# Side-chain edits in a minibinder against PilH

The target was the bacterial protein PilH.

Target sequence: MAIQKILICDDSPTDLANLKNALDGTDCILVTAVNGEEVVQKAKSEKPDVIFLDIVMPGMDGYAACRALRDDPETKSIPVIFVSSKHQKADRVWAQMQGAKDLIAKPFEAKEITDKLSAL

Starting binder sequence: SARERLTARVVAIVQLLAEPRPSPDVRRMMRAYFRSLGRRTRRAMKREVRKRLPLSAAEIDRLLNGN

In silico complex, binder last:
């Protein structure tokens, strides 16, 4: 499997737990972050194969975190998939402009998460 | 086409700027993208936004200029 380490980021304990549960059946190492600054730091230190990232967070939001990841040679190649309650056409266009690989709408089912992993 | 993709991008930016949610940093990024376009293109894109969104020219200017 090309994906061995997954970084997930959400400031909501409930949403973070839902992502953990969706990924529970994989053999992947799971790293967690609860804000945008932390996801940027851990992307550098942990070097995950993919990042699942919430958009709406206080302080550094998911769009700003994605931009920071893209601006750094160490992390710019790591695919970012947004997981967001903001999922209209405009949100998807802006997400694509920020270099995100995809956007998954909240609420999600586990299969939506694992299907994105398989598509990588 | 390149023109269709550009129009979609500017329309999305204006829709998102009209929402109460984007952070100041994200608003700055969106406005910077628009300002990076040439003067003729910015004028053309404001017309395209006017065709597609229920916003006045003044509202579009306020959103894109940060007033």
């Amino acid at each position: 499997m090309a994906i061995q380490k997954i970084l997930i980021c959400d400031d909501s304990p409930t949403d973070l737990a839902n992502l953990k549960n969706a990924l529970d059946g994989t053999d992947c190492i799971l790293v967690t972050a609860v804000n945008g600054e932390e996801v940027v730091q851990k992307a550098k230190s942990e070097k995950p194969d993919v990042i699942f990232l919430d958009i709406v967070m206080p302080g550094m939001d998911g769009y700003a975190a994605c931009r920071a990841l893209r601006d750094d040679p160490e992390t710019k190649s790591i695919p970012v998939i947004f997981v967001s309650s903001k999922h209209q056409k405009a949100d998807r266009v802006w997400a694509q402009m920020q270099g995100a690989k995809d956007l998954i709408a909240k609420p999600f089912e586990a299969k939506e998460i694992t299907d994105k992993l398989s598509a990588l | 086409s390149a023109r269709e993709r550009l129009t979609a991008r500017v329309v999305a930016i204006v829709q998102l700027l009209a929402e109460p949610r984007p952070s100041p940093d994200v608003r700055r990024m969106m406005r910077a993208y628009f300002r990076s376009l040439g003067r003729r293109t910015r004028r053309a894109m404001k017309r395209e936004v006017r065709k597609r969104l229920p916003l006045s020219a003044a509202e579009i200017d306020r959103l894109l200029n940060g007033n």

All structures and binding effects described here were predicted by a model, and none was measured in an experiment.

## 1. P22L and M29D

The first candidate combined P22L in the binder's loop with M29D in helix 2, and it came out ahead of the starting design in the prediction. M29 had rested against target R67 and W94. Aspartate kept those contacts and added a salt bridge to the positively charged R67. Neither proline nor leucine at position 22 touched the target consistently, so the charge pair was the likelier source of the gain, although the edits were not tested separately. Both were carried forward in the current lead.

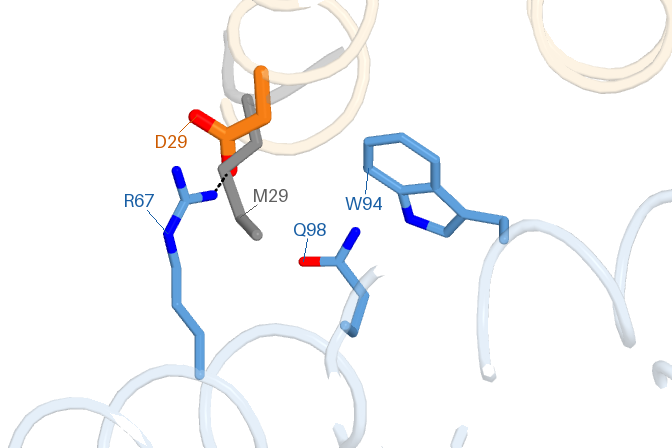
M29D is shown near target R67 and W94, with the old side chain in gray, the new one in orange and target residues in blue. These views use one predicted model apiece and draw its polar contacts as dashes; the discussion ignores those that don't recur across predictions.

## 2. I13W and S23R

With I13W in helix 1 and S23R in the loop, the next candidate fell far behind the current lead in the prediction. I13 had packed against target W94, while S23 only grazed target D61. The model could not place the variant reliably, leaving its contacts unknown. Both replacements were much larger, and crowding, particularly beside W94, was one possible cause.

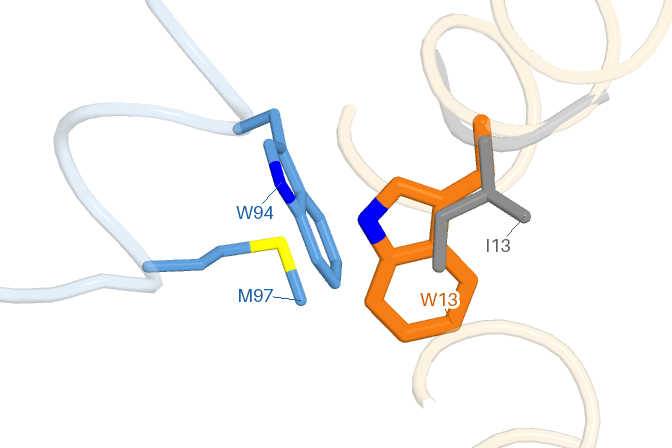
I13W is shown near target W94 and M97, with the variant laid onto the earlier design's pose.

## 3. R9S and A12M

The helix 1 edits R9S and A12M came out far behind in the prediction. R9 had lain against target M97, and A12 against target A90 and V93. No dependable binding arrangement emerged for this candidate. Serine may have been too short to reach M97, or methionine too bulky where alanine had let the helices approach closely.

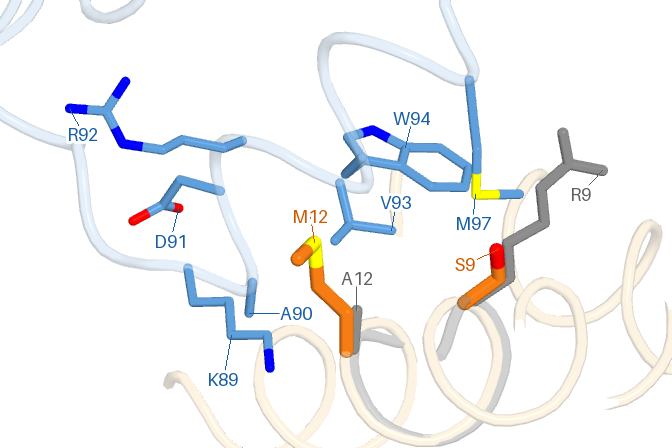
R9S and A12M are shown near target A90, V93 and M97, with the variant laid onto the earlier design's pose.

## 4. A8E and R21V

Pairing A8E in helix 1 with R21V in the loop put this candidate ahead in the prediction. A8 had only brushed target V93, whereas the longer glutamate reached target K89 and formed a salt bridge. R21 had made no lasting contact, but valine settled against target K86. Both edits made the binder less positive near these lysines, which may have helped, though their shares could not be separated. The candidate became the current lead.

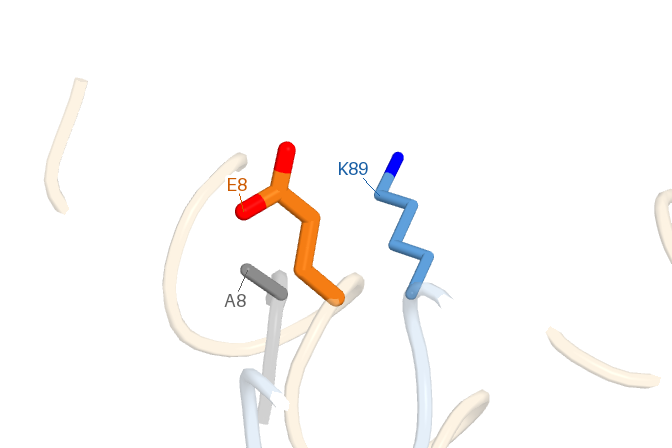
A8E is shown with target K89.

## 5. I13L and M30T

This candidate carried I13L in helix 1 and M30T in helix 2, and the prediction placed it far behind the current lead. Both original side chains had packed against target W94. The variant's position was too uncertain for new contacts to be assigned. Leucine moved a branch point and threonine brought a short, polar side chain, so either could have disturbed the nonpolar surface around the tryptophan.

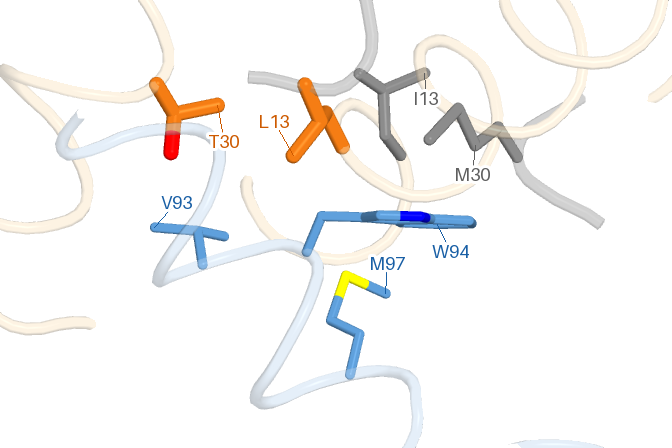
I13L and M30T are shown with target V93, W94 and M97.

## 6. I13V and M30L

At the same positions, I13V and M30L came out behind in the prediction. Both replacements were hydrophobic and still met target W94. The losses appeared in the binder's loop: V21 left target K86, L22 left target Y63, and S23 lost a backbone hydrogen bond to target D61. Reshaping the surface around W94 may have shifted the binder enough to loosen these more distant contacts.

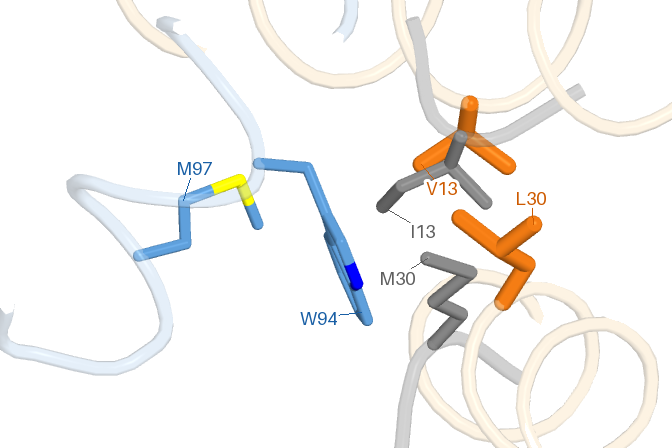
I13V and M30L are shown with target W94 and M97.

## 7. V26T

The single edit V26T, in helix 2, came out far ahead in the prediction. Valine had packed against target Y63 and A64. Threonine retained the Y63 contact and formed hydrogen bonds to target D61 and the backbone of A64. Nearby, binder L22 gained packing against target K86, as did binder S23 against D61.

Threonine has nearly the shape of valine, with a hydroxyl in place of one methyl group. It probably suited this site because it filled the same space while satisfying polar groups that valine could not. V26T joined the earlier retained edits in the current lead.

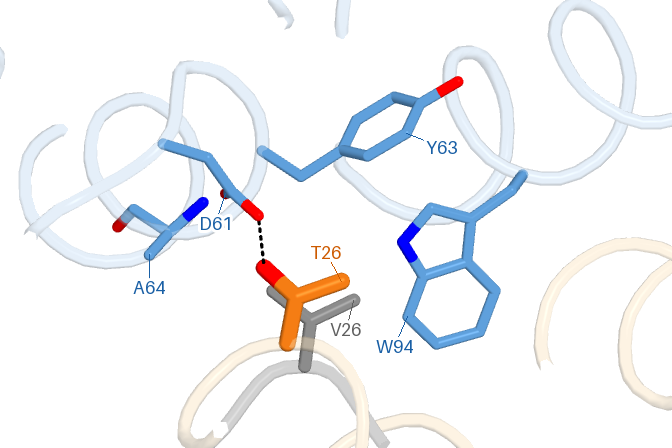
V26T is shown with target D61, Y63, A64 and W94.

## 8. Q15E and M30K

Together, Q15E in helix 1 and M30K in helix 2 left the candidate far behind in the prediction. Q15 had contacted target A90, and M30 target W94, but the model found no convincing placement for the variant. Burying a charged lysine where methionine had been was a plausible cost, although the new charge at position 15 could also have contributed.

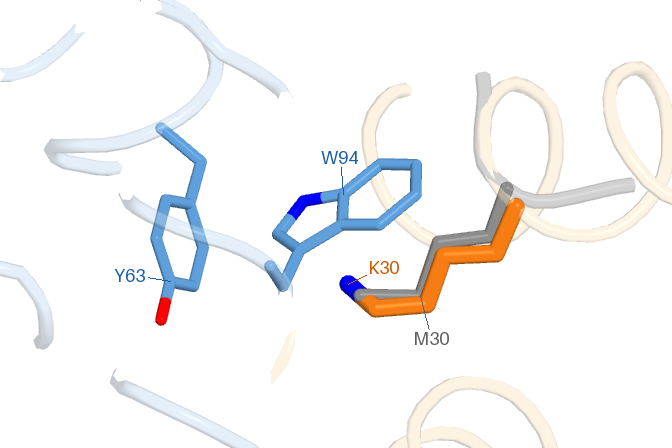
M30K is shown with target Y63 and W94.

## 9. E8Q and R9T

The neighboring helix 1 edits E8Q and R9T finished behind the current lead in the prediction. E8 had packed against target K89 and V93 and formed a salt bridge with the lysine. Neutral glutamine lost the bridge and only skimmed those residues. T9 still touched target M97, as arginine had, while binder D29 lost contact with target W94. The missing charge pair offered a likely explanation, but R9T could not be excluded.

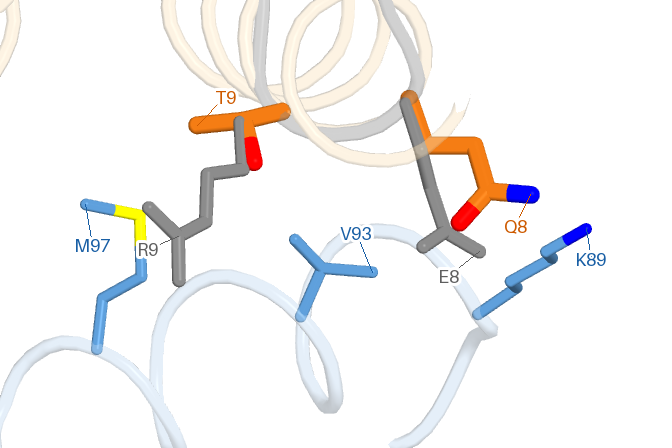
E8Q and R9T are shown with target K89, V93 and M97.

## 10. S23K and Y33F

A candidate with S23K in the loop and Y33F in helix 2 came out far behind in the prediction. Lysine kept serine's packing and backbone hydrogen bond with target D61 and also reached target P58, but the side-chain hydrogen bond to D61 disappeared. F33 lay against target M97, as tyrosine had. A small hydroxyl may have suited D61 better than a long, positive side chain, though the contacts did not fully explain so large a drop.

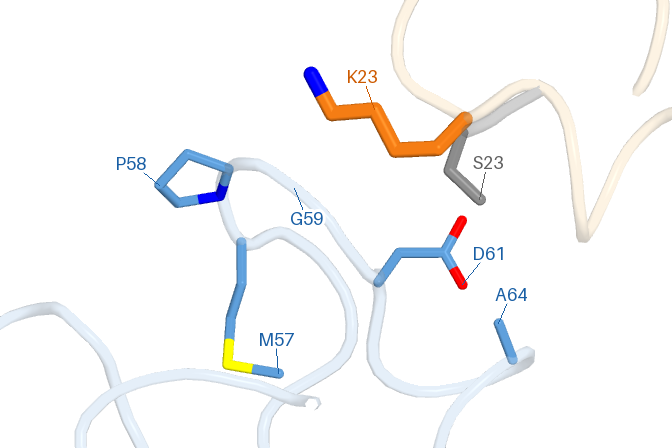
S23K is shown with target P58, G59 and D61.

## 11. V21L and D29S

The loop edit V21L and the helix 2 edit D29S landed far behind in the prediction. The binder adopted a different pose, in which L21 gave up valine's contact with target K86 and scarcely reached target Q88. S29 packed against target Y63 and W94 and hydrogen-bonded to W94, but aspartate's salt bridge to target R67 was gone. The new contacts apparently did not make up for the old ones, and either edit could have caused the movement.

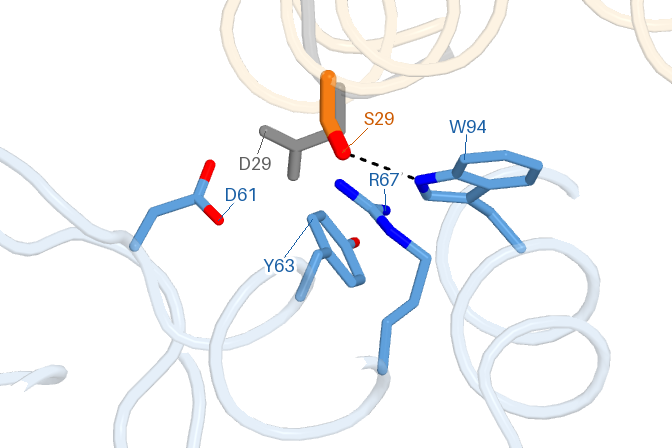
D29S is shown near target Y63, R67 and W94, with the old binder laid onto the new pose.

## 12. R9H and S23A

Combining R9H in helix 1 with S23A in the loop put the candidate behind in the prediction. Histidine preserved the contact with target M97. Alanine kept the packing and backbone hydrogen bond with target D61 but had no hydroxyl for the side-chain bond. Binder E8 also lost its packing and salt bridge with target K89, perhaps because its neighbor had changed. Either loss could have mattered.

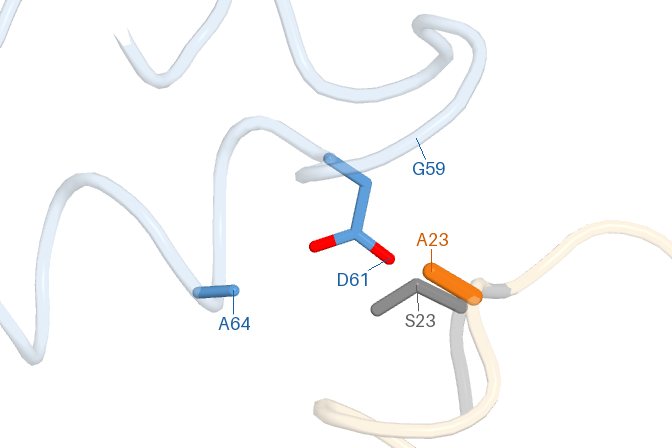
S23A is shown with target G59, D61 and A64.

## 13. E8Q and D29I

When E8Q in helix 1 was paired with D29I in helix 2, the candidate came out far behind in the prediction. Q8 lost target K89 and made only glancing contact with target V93. I29 still packed against target R67 and W94 but could not form a salt bridge, and binder T26 lost its hydrogen bond to the backbone of target A64. Packing alone seemed a poor substitute for complementary charges.

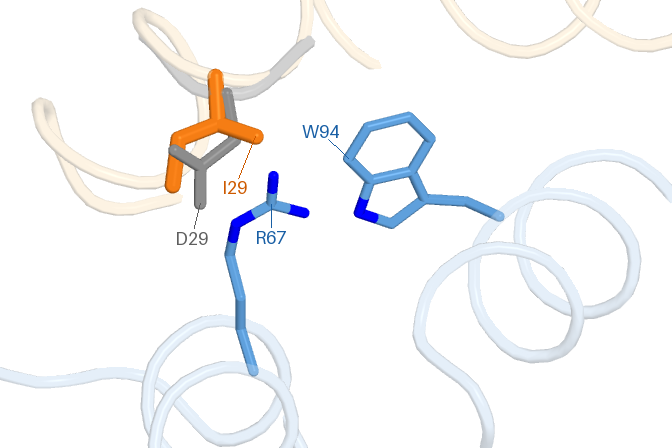
D29I is shown with target R67 and W94.

## 14. Q15V and L22Y

With Q15V in helix 1 and L22Y in the loop, the candidate came out about level with the current lead in the prediction. Valine met target A90, as glutamine had. Tyrosine kept leucine's contact with target Y63, exchanged target K86 for I55, and hydrogen-bonded to target D91. The edits may each have been neutral or may have offset one another. Neither was carried forward.

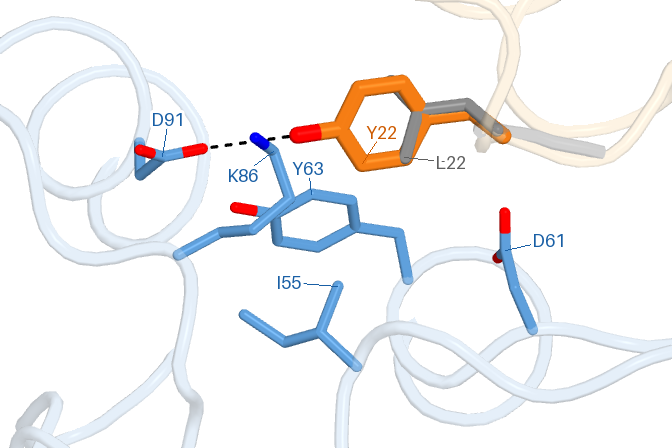
L22Y is shown with target I55, Y63, K86 and D91.

## 15. D29K

On its own, the helix 2 edit D29K sent the candidate far behind in the prediction. Lysine still touched target W94 but lost both the packing and the salt bridge with target R67. Binder E8 also stopped packing against target K89, and binder T26 lost its bond to the backbone of target A64. Reversing the charge probably replaced attraction to R67 with repulsion, unsettling other parts of the interface.

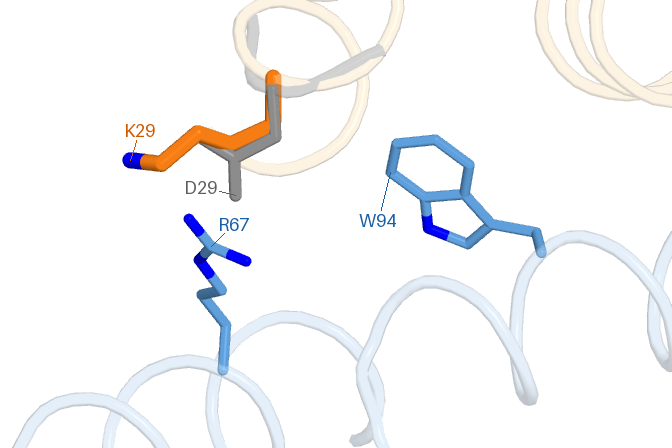
D29K is shown with target R67 and W94.

## 16. L16F and D29T

The candidate bearing L16F in helix 1 and D29T in helix 2 came out far behind in the prediction. L16 had nestled among target A90, D91 and W94, and D29 had paired with target R67. The modelled complex was too uncertain to reveal new contacts. Phenylalanine may have overfilled leucine's space, while threonine lacked the charge for a salt bridge.

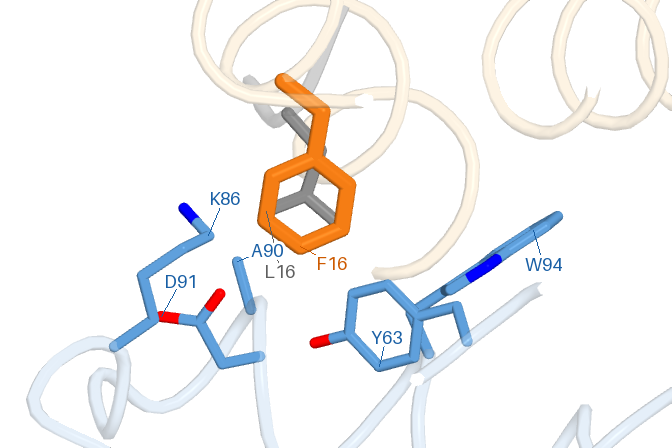
L16F is shown with target A90, D91 and W94.

## The final design and what PilH favored

Candidate 7 was the best overall. It carried A8E, R21V, P22L, V26T and M29D, and it came out far ahead of the starting design in the prediction, with a confidently modelled interface.

Final binder sequence: SARERLTERVVAIVQLLAEPVLSPDTRRDMRAYFRSLGRRTRRAMKREVRKRLPLSAAEIDRLLNGN

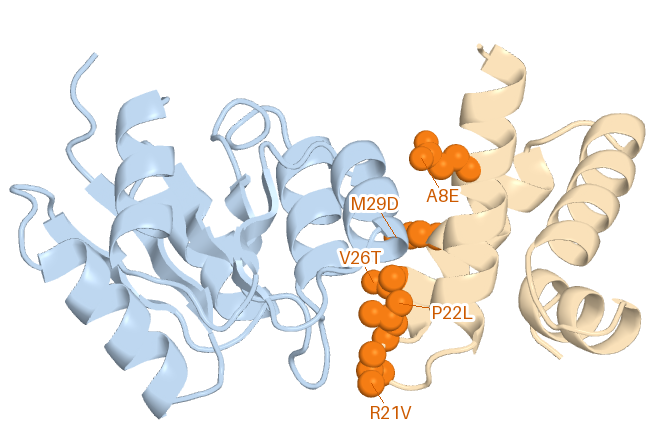
The whole final complex is shown with the target in pale blue, the binder in pale orange and the side chains that differ from the start as orange spheres.

The predictions favored a hydrophobic center, with binder I13, L16 and M30 around target W94. Beside it, the binder's small A12 met target A90 and V93, and binder R9 and Y33 lay against target M97. Acidic side chains suited the surrounding positive charges: binder D29 paired with target R67, E8 with target K89, and the unedited E19 with target K86.

Near target D61, the predictions preferred small hydroxyl-bearing residues, serine at binder position 23 and especially threonine at 26. Binder V21 and L22 supplied nonpolar packing in the loop, and positions 15 and 22 tolerated a joint change to valine and tyrosine.

Single edits gave the clearest guidance, favoring threonine over valine at 26 and aspartate over lysine at 29. With less certainty about individual causes, the paired edits argued against enlarging binder residues 12, 13 or 16, placing a polar or charged residue at 30, replacing the serine at 23, or removing the negative charges at 8 and 29.